# Editing a minibinder against a PucR family regulator

Our target was a PucR family transcriptional regulator, a purine catabolism regulatory protein from Candidatus Hakubella thermalkaliphila, possibly just one domain of it.

Target sequence: MSVTVRDVLSLEVMKPAKLLAGKDGLGRKVRWVHVSDVPEPTRWLVGEEFILTNAVCISHEEALQEKFIYELESINAAGVAISCGGPFLKHVTEGMKRIANSFSLPLIELPWELRFVDIY

Starting binder, 65 residues: MDELEKMKKEIIKMVKEFEKMMEEIKKLIGDDDEDKIYFEYVKQQFLQKLLAKIIQYELIKAAQA

This is the structural model for those sequences.
């Protein structure tokens, strides 16, 4: 049985996550989970990845943020979670949400302070 | 040892490594803003890698159920 973005968001560890856009894509298959902080993630990915990023390489310019969403769709990414509220990207922008919605690409915001106290 | 148990042990190791890294950062953190931003970046990189491993573990566990 394939695992989907909806299944990822149902995990206890993902409880702090907020789905901000792309809800129609929650059925996308997740094959891989990958951390990517490079400016052009498509050079290293093969498709169906759920992407985690801190947005360090795109946080300074909205055009880069929007290009990033376009690039993820071009490789059939399953979705993306962006850790916001720290020293880089403060919030997922309205432009990013609009583009993610147009593709039905799940766009998720994570708090900068992640807690894993129940794992150990 | 099966793959799932191996992954769980790796996650536990990563949590312990994170705790050690945070203790070392406390010893090294200065008052200057660039140092604080750098350490926040290093911390967040580790936490994202840990989160990725946990998600992968849970997905494999669900697929085997």
């Amino acid at each position: 049985m394939s695992v989907t973005v909806r299944d990822v968001l149902s995990l206890e560890v993902m409880k702090p996550a907020k789905l901000l856009a792309g809800k129609d894509g929650l059925g996308r298959k997740v094959r891989w989970v990958h951390v990517s902080d490079v400016p052009e993630p498509t050079r290293w990915l093969v498709g169906e990845e759920f992407i985690l990023t801190n947005a360090v390489c795109i946080s300074h310019e909205e055009a880069l943020q929007e290009k990033f969403i376009y690039e993820l769709e071009s490789i059939n990414a399953a979705g993306v979670a962006i850790s916001c509220g720290g020293p880089f990207l403060k919030h997922v922008t309205e432009g990013m949400k609009r583009i993610a919605n147009s593709f039905s690409l799940p766009l998720i915001e994570l708090p900068w302070e992640l807690r894993f106290v129940d794992i150990y | 040892m099966d793959e799932l148990e191996k992954m769980k042990k790796e996650i536990i190791k990563m949590v312990k490594e994170f705790e050690k890294m945070m203790e070392e950062i406390k010893k090294l953190i200065g008052d200057d803003d660039e140092d604080k931003i750098y350490f926040e970046y290093v911390k967040q990189q580790f936490l994202q890698k840990l989160l990725a491993k946990i998600i992968q573990y849970e997905l494999i566990k669900a697929a085997q159920a």

Let's look at the site. The binder's second helix lay across a largely hydrophobic surface, running from target Pro87, Phe88 and Trp112, past Val35 and Phe116, to Leu11 and Val3. Target Asp37, Thr53 and Ser83 offered hydrogen bonds along the way.

Every structure and outcome here came from computation, with no experimental check. Each design was built on the baseline, the best so far, and compared with it.

## Glu40Arg and Ala52Leu

We began with Glu40Arg and Ala52Leu, and predicted binding was essentially unchanged. Arg40 traded a hydrogen bond to target Trp112 for a salt bridge with Glu113, while Leu52 reached beyond target Val33 to His34 and Val35. Losses elsewhere may have offset these gains. Neither edit was kept.

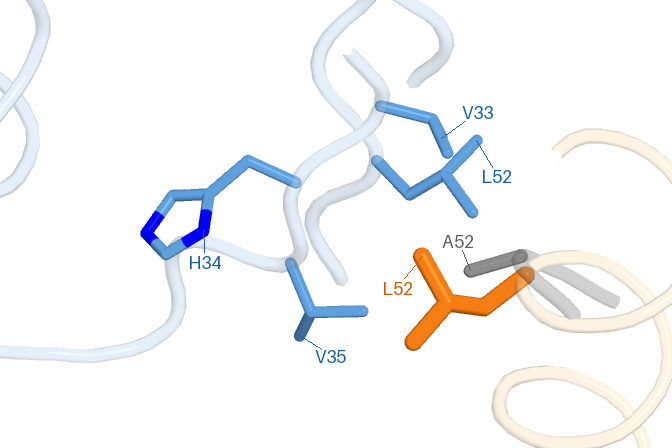
Ala52Leu beside target Val33, His34 and Val35, with the old side chain gray, the new one orange and target residues blue. Here and below, any dashes link polar atoms that lie close in one sampled model; a bond that most other predictions lack is treated as absent in the text.

## Ala62Leu and Ala63Ile

With Ala62Leu and Ala63Ile, the binder was predicted to bind more tightly. Neither alanine, near the end of the second helix, had made steady contact. Now Ile63 packed against target Val3, and Leu62 grazed Met1, Asp7 and Leu11, plausibly extending the hydrophobic interface. This became the baseline.

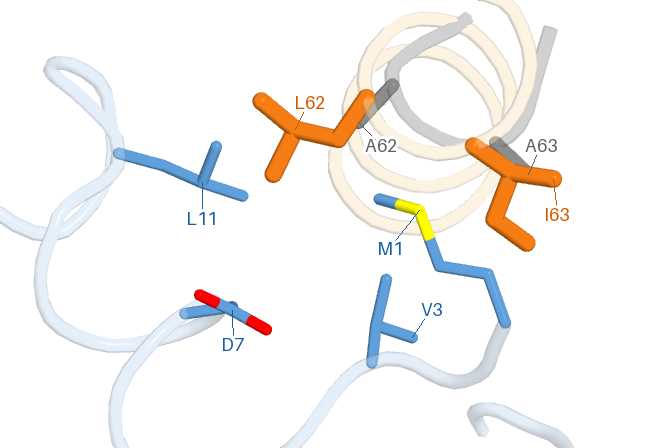
Ala62Leu and Ala63Ile near target Met1, Val3, Asp7 and Leu11.

## Glu40Ala and Leu50Tyr

Glu40Ala and Leu50Tyr reduced predicted binding. Alanine removed a negative charge near target Glu113, but also the hydrogen bond to Trp112. Tyr50 still met target Phe116 and added a hydrogen bond to the Val117 backbone, yet the binder's first helix lost contacts with target Val117 and Tyr120. We kept the baseline.

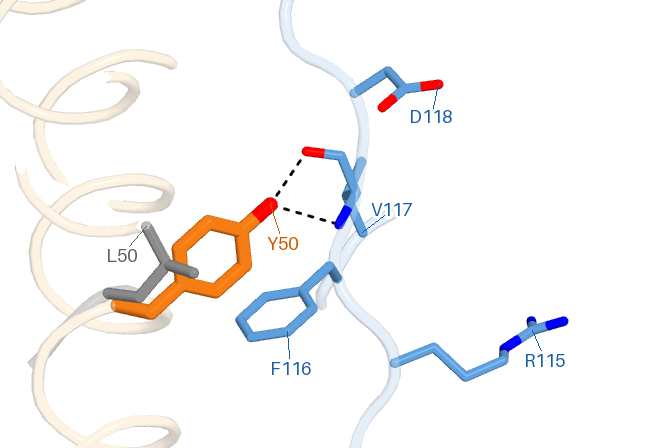
Leu50Tyr with target Phe116, Val117 and their neighbors.

## Glu40Leu and Glu58Trp

The predicted effect of Glu40Leu and Glu58Trp was negative, so both were dropped. The glutamates had hydrogen-bonded to target Trp112 and Tyr120, respectively. Leu40 only brushed Trp112, and Trp58 just preserved the packing on target Leu11. Losing both bonds may have been the cost.

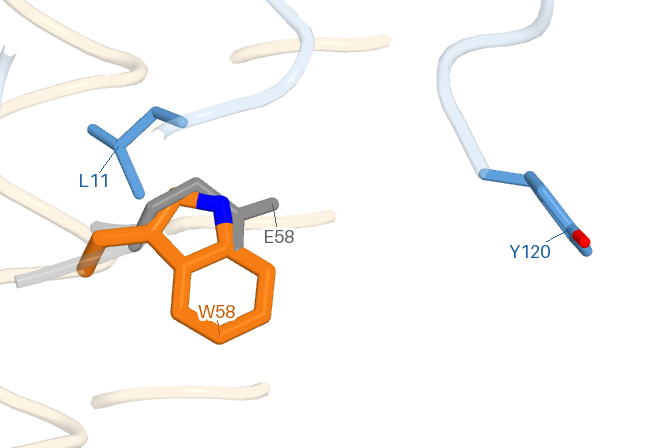
Glu58Trp beside target Leu11 and Tyr120.

## Gln44Asn and Leu50Ile

Next came Gln44Asn and Leu50Ile, and predicted binding improved. The shorter amide at 44 still packed on target Trp112 but moved its hydrogen bond from Ser83 to the Trp112 backbone. Ile50, like leucine, rested on target Phe116. Either could have refined the fit, and both entered the baseline.

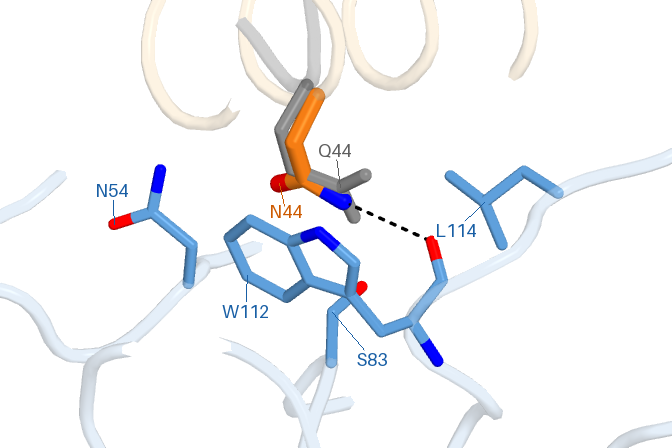
Gln44Asn among target Asn54, Ser83, Trp112 and Leu114.

## Glu40Arg and Leu47Met

Glu40Arg with Leu47Met gave weaker predicted binding. This time arginine formed no salt bridge, lying against target Gly86 and Pro87 without glutamate's bond to Trp112. Met47 added target Glu113 to leucine's partners, Leu114 and Phe116, but binder Ile54 and Glu58 lost target Tyr120. The baseline stood.

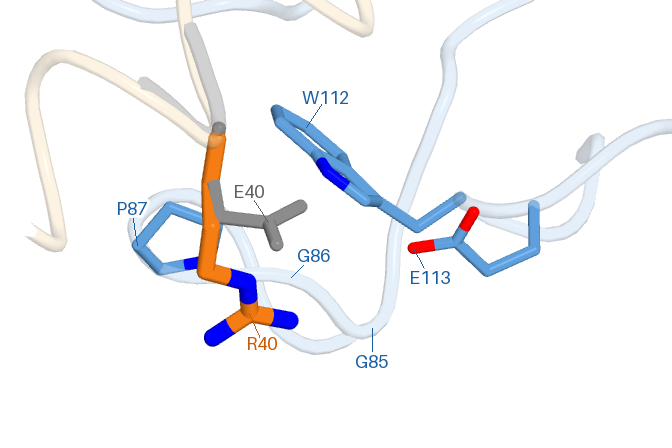
Glu40Arg near target Gly86, Pro87, Trp112 and Glu113.

## Ile37Trp and Gln48Leu

Ile37Trp and Gln48Leu left predicted binding about level, and were not adopted. The bulky Trp37 only skimmed target Pro87 and Phe88, where isoleucine had packed. Leu48, in mid-interface, gave up hydrogen bonds to target Ser83 and the Thr53 backbone but gained packing on Asn54 and Leu114. One edit could have masked the other.

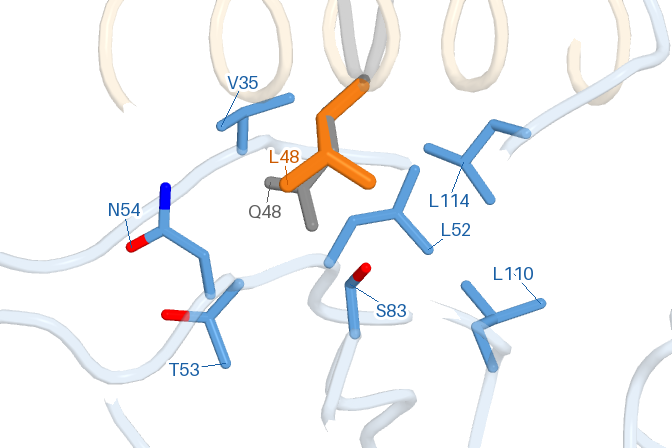
Gln48Leu among target Val35, Thr53, Asn54, Ser83 and Leu114.

## Glu40Gln and Asn44Asp

After Glu40Gln and Asn44Asp, the design was predicted to bind more weakly. Gln40 retained only target Pro87. Asp44 hydrogen-bonded to target Asn54 instead of the Trp112 backbone. Both bonds to Trp112 were therefore gone, a possible reason for the decline, and we discarded the pair.

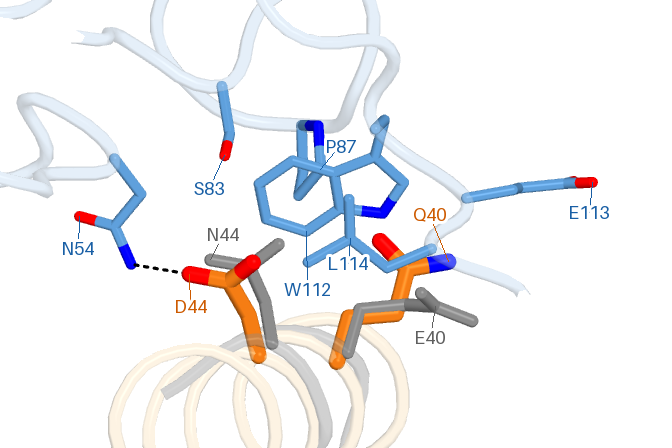
Asn44Asp and Glu40Gln near target Asn54, Pro87 and Trp112.

## Ile54Trp and Gln56Leu

Ile54Trp and Gln56Leu made little predicted difference. Trp54 kept target Val13 and Phe116, exchanging Tyr120 for Asp118 and Ile119. Leu56 could not reproduce glutamine's hydrogen bond to the target Val33 backbone. Broader packing perhaps balanced that loss, and the baseline stayed.

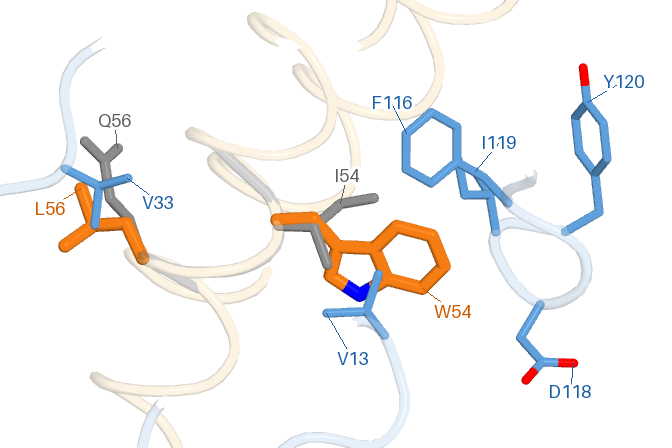
Ile54Trp and Gln56Leu with target Val13, Val33, Phe116 and Ile119.

## Leu47Met and Gln48Tyr

Predicted binding after Leu47Met and Gln48Tyr was again unchanged. Met47 held leucine's contacts with target Leu114 and Phe116. Tyr48 left target Val35 and Thr53 for Leu110 and Leu114, hydrogen-bonding to Ser83 and the Pro111 backbone. A ring evidently fitted here, but neither edit went forward.

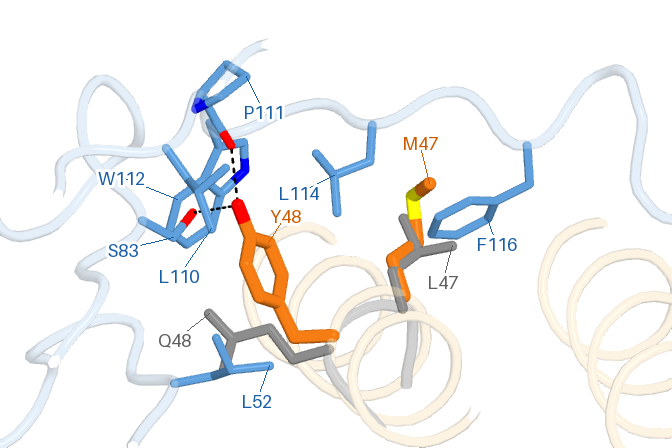
Gln48Tyr and Leu47Met with target Ser83, Leu110, Pro111, Leu114 and Phe116.

## Glu40Lys and Tyr41Leu

For Glu40Lys and Tyr41Leu, the predicted effect was neutral. Lys40 lost the hydrogen bond to target Trp112, and Leu41 kept target Phe88 while losing Asn54 and Val56. The contacts did not explain why this cost so little. We stayed with the baseline.

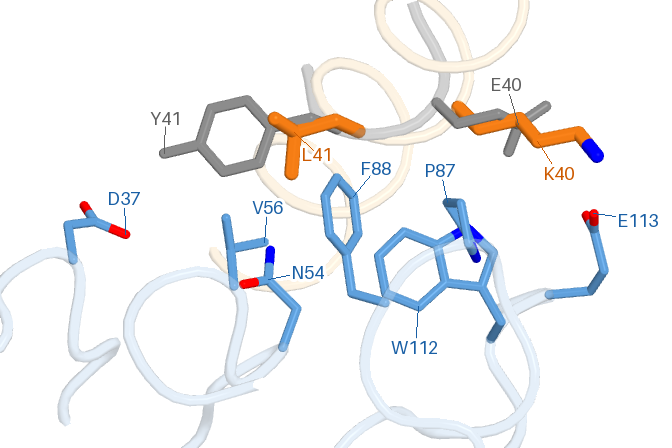
Tyr41Leu and Glu40Lys near target Asn54, Val56, Phe88 and Trp112.

## Leu51Pro and Glu58Lys

Leu51Pro and Glu58Lys sharply reduced predicted binding, and were rejected. Leu51 had nestled among target Val13, Met14, Leu52 and Phe116, while Glu58 had bonded to Tyr120. The new complex was too uncertain to read contacts from. Proline, lacking a backbone amide hydrogen, may have disrupted the helix, though the charge reversal could also have contributed.

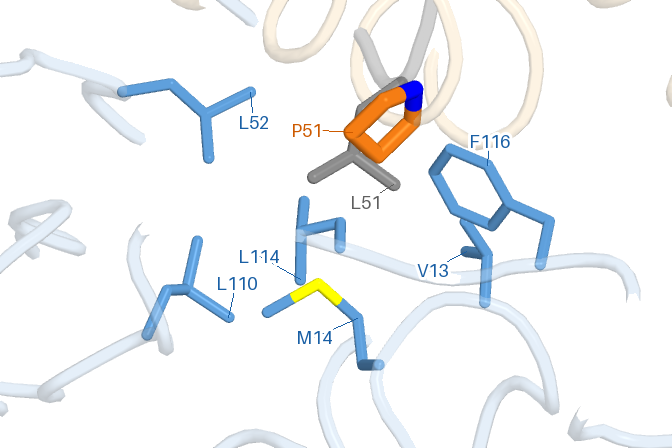
Leu51Pro with target Val13, Met14, Leu52 and Phe116.

## Tyr41Ile and Ile50Glu

Tyr41Ile and Ile50Glu left the prediction much as before. Of tyrosine's partners, Ile41 retained only target Phe88, and the charged Glu50 scarcely reached target Phe116. New first-helix contacts with target Val117 and Tyr120 may have compensated. Neither edit was retained.

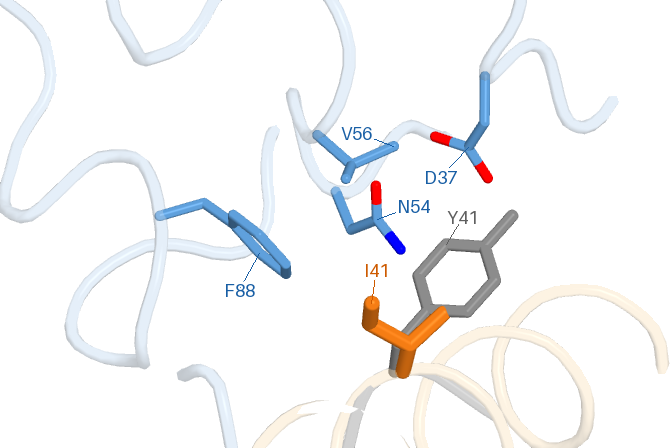
Tyr41Ile near target Asp37, Asn54, Val56 and Phe88.

## Ile29Leu and Gln48Leu

The design with Ile29Leu and Gln48Leu showed improved predicted binding. Position 29, in a binder loop, had no steady target contact before or after. Leu48 again replaced glutamine's hydrogen bonds with packing, against target Val35, Thr53, Asn54 and Leu114, while binder Asn44 switched from the target Trp112 backbone to Ser83.

Remember that Leu48 had brought no gain alongside Trp37. Perhaps tryptophan hid its benefit, or perhaps the loop edit helped indirectly. Both leucines joined the baseline.

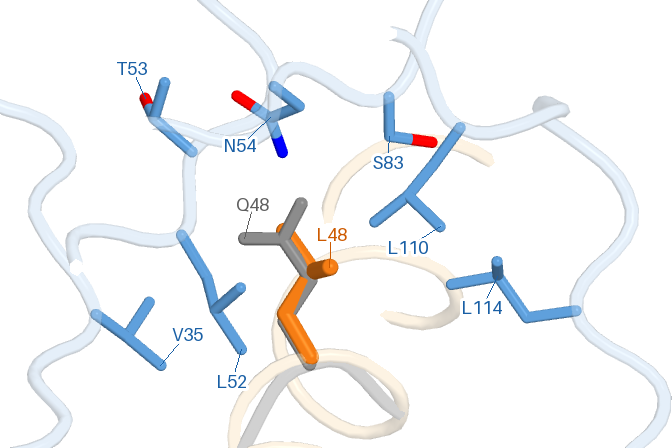
Gln48Leu with target Val35, Thr53, Asn54, Ser83 and Leu114.

## Tyr41Pro and Ile54Gln

Tyr41Pro and Ile54Gln had a negative predicted effect. Pro41 lost the hydrogen bond to target Asp37 and touched only Phe88. Gln54 left target Phe116 and Tyr120 for Ile119 and a bond to the Val117 backbone. Since leucine and isoleucine had been tolerated at 41, helix strain or the polar residue at 54 seemed likelier causes than losing the ring. Both edits were dropped.

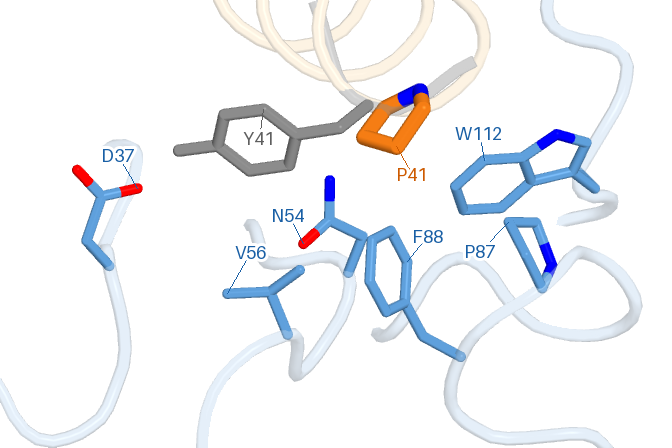
Tyr41Pro near target Asp37, Asn54, Val56 and Phe88.

## Asn44Gln and Leu48Val

With Asn44Gln and Leu48Val, predicted binding fell steeply. Gln44 kept its hydrogen bond to target Ser83 but not to Asn54. Val48 touched target Val35 and Leu52, losing Thr53, Asn54 and Leu114. Valine was perhaps too short for a space that glutamine, leucine and tyrosine had filled, although the edits were not separated. The baseline remained.

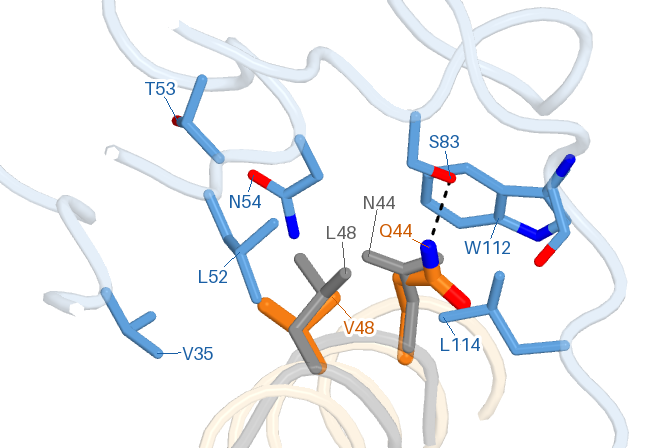
Leu48Val and Asn44Gln among target Val35, Asn54, Ser83, Trp112 and Leu114.

## Val15Lys and Leu51Ala

Val15Lys and Leu51Ala produced no clear change in predicted binding. On the first helix, Lys15 traded packing on target Val117 for packing and a backbone hydrogen bond at Tyr120. Ala51 lost target Val13, Met14 and Leu52, keeping only Phe116. The lysine may have compensated, or position 51 may simply have tolerated less bulk. Neither was adopted.

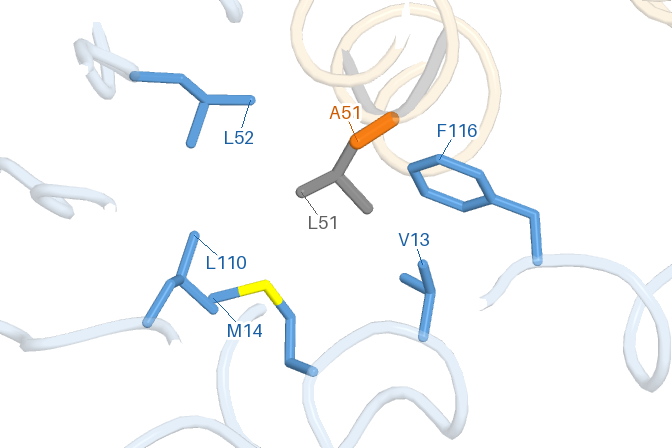
Leu51Ala with target Val13, Met14, Leu52 and Phe116.

## What this target wants

The best design carried Ile29Leu, Gln44Asn, Gln48Leu, Leu50Ile, Ala62Leu and Ala63Ile. It was predicted to bind far more tightly than the start, with a confidently modelled interface.

Final binder: MDELEKMKKEIIKMVKEFEKMMEEIKKLLGDDDEDKIYFEYVKNQFLLKILAKIIQYELIKLIQA

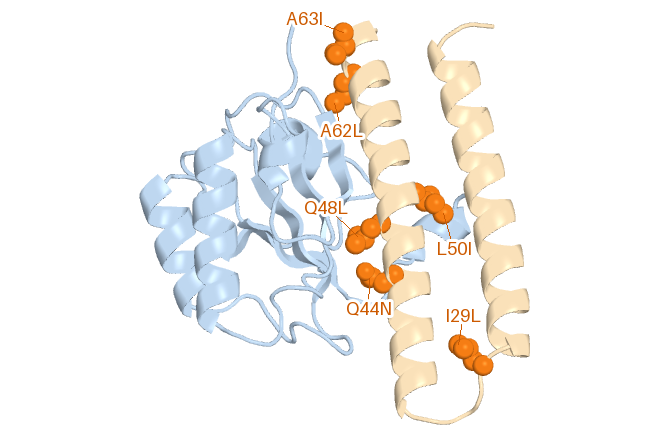
The final complex, with the target pale blue, the binder pale orange and side chains that differ from the start as orange spheres.

So what should you take away? Bearing in mind that edits came in pairs, the predictions favor an unbroken helix with a long hydrophobic face. Binder Leu47, Ile50, Leu51 and Ile54 surrounded target Phe116, and Leu48 reached from target Val35 to Leu114. Binder Ile55, Leu59, Leu62 and Ile63 continued that face toward target Val8 and Val3.

They also favor a short, neutral amide at binder position 44, near target Asn54 and Ser83. Glu40, beside target Trp112, seems worth keeping, since no design replacing it improved. Binder positions 41, 50 and 51 allowed some variation, and added aromatic bulk brought no net gain. Above all, the predictions argue against proline in the binding helix, and against shortening Leu48 while lengthening Asn44.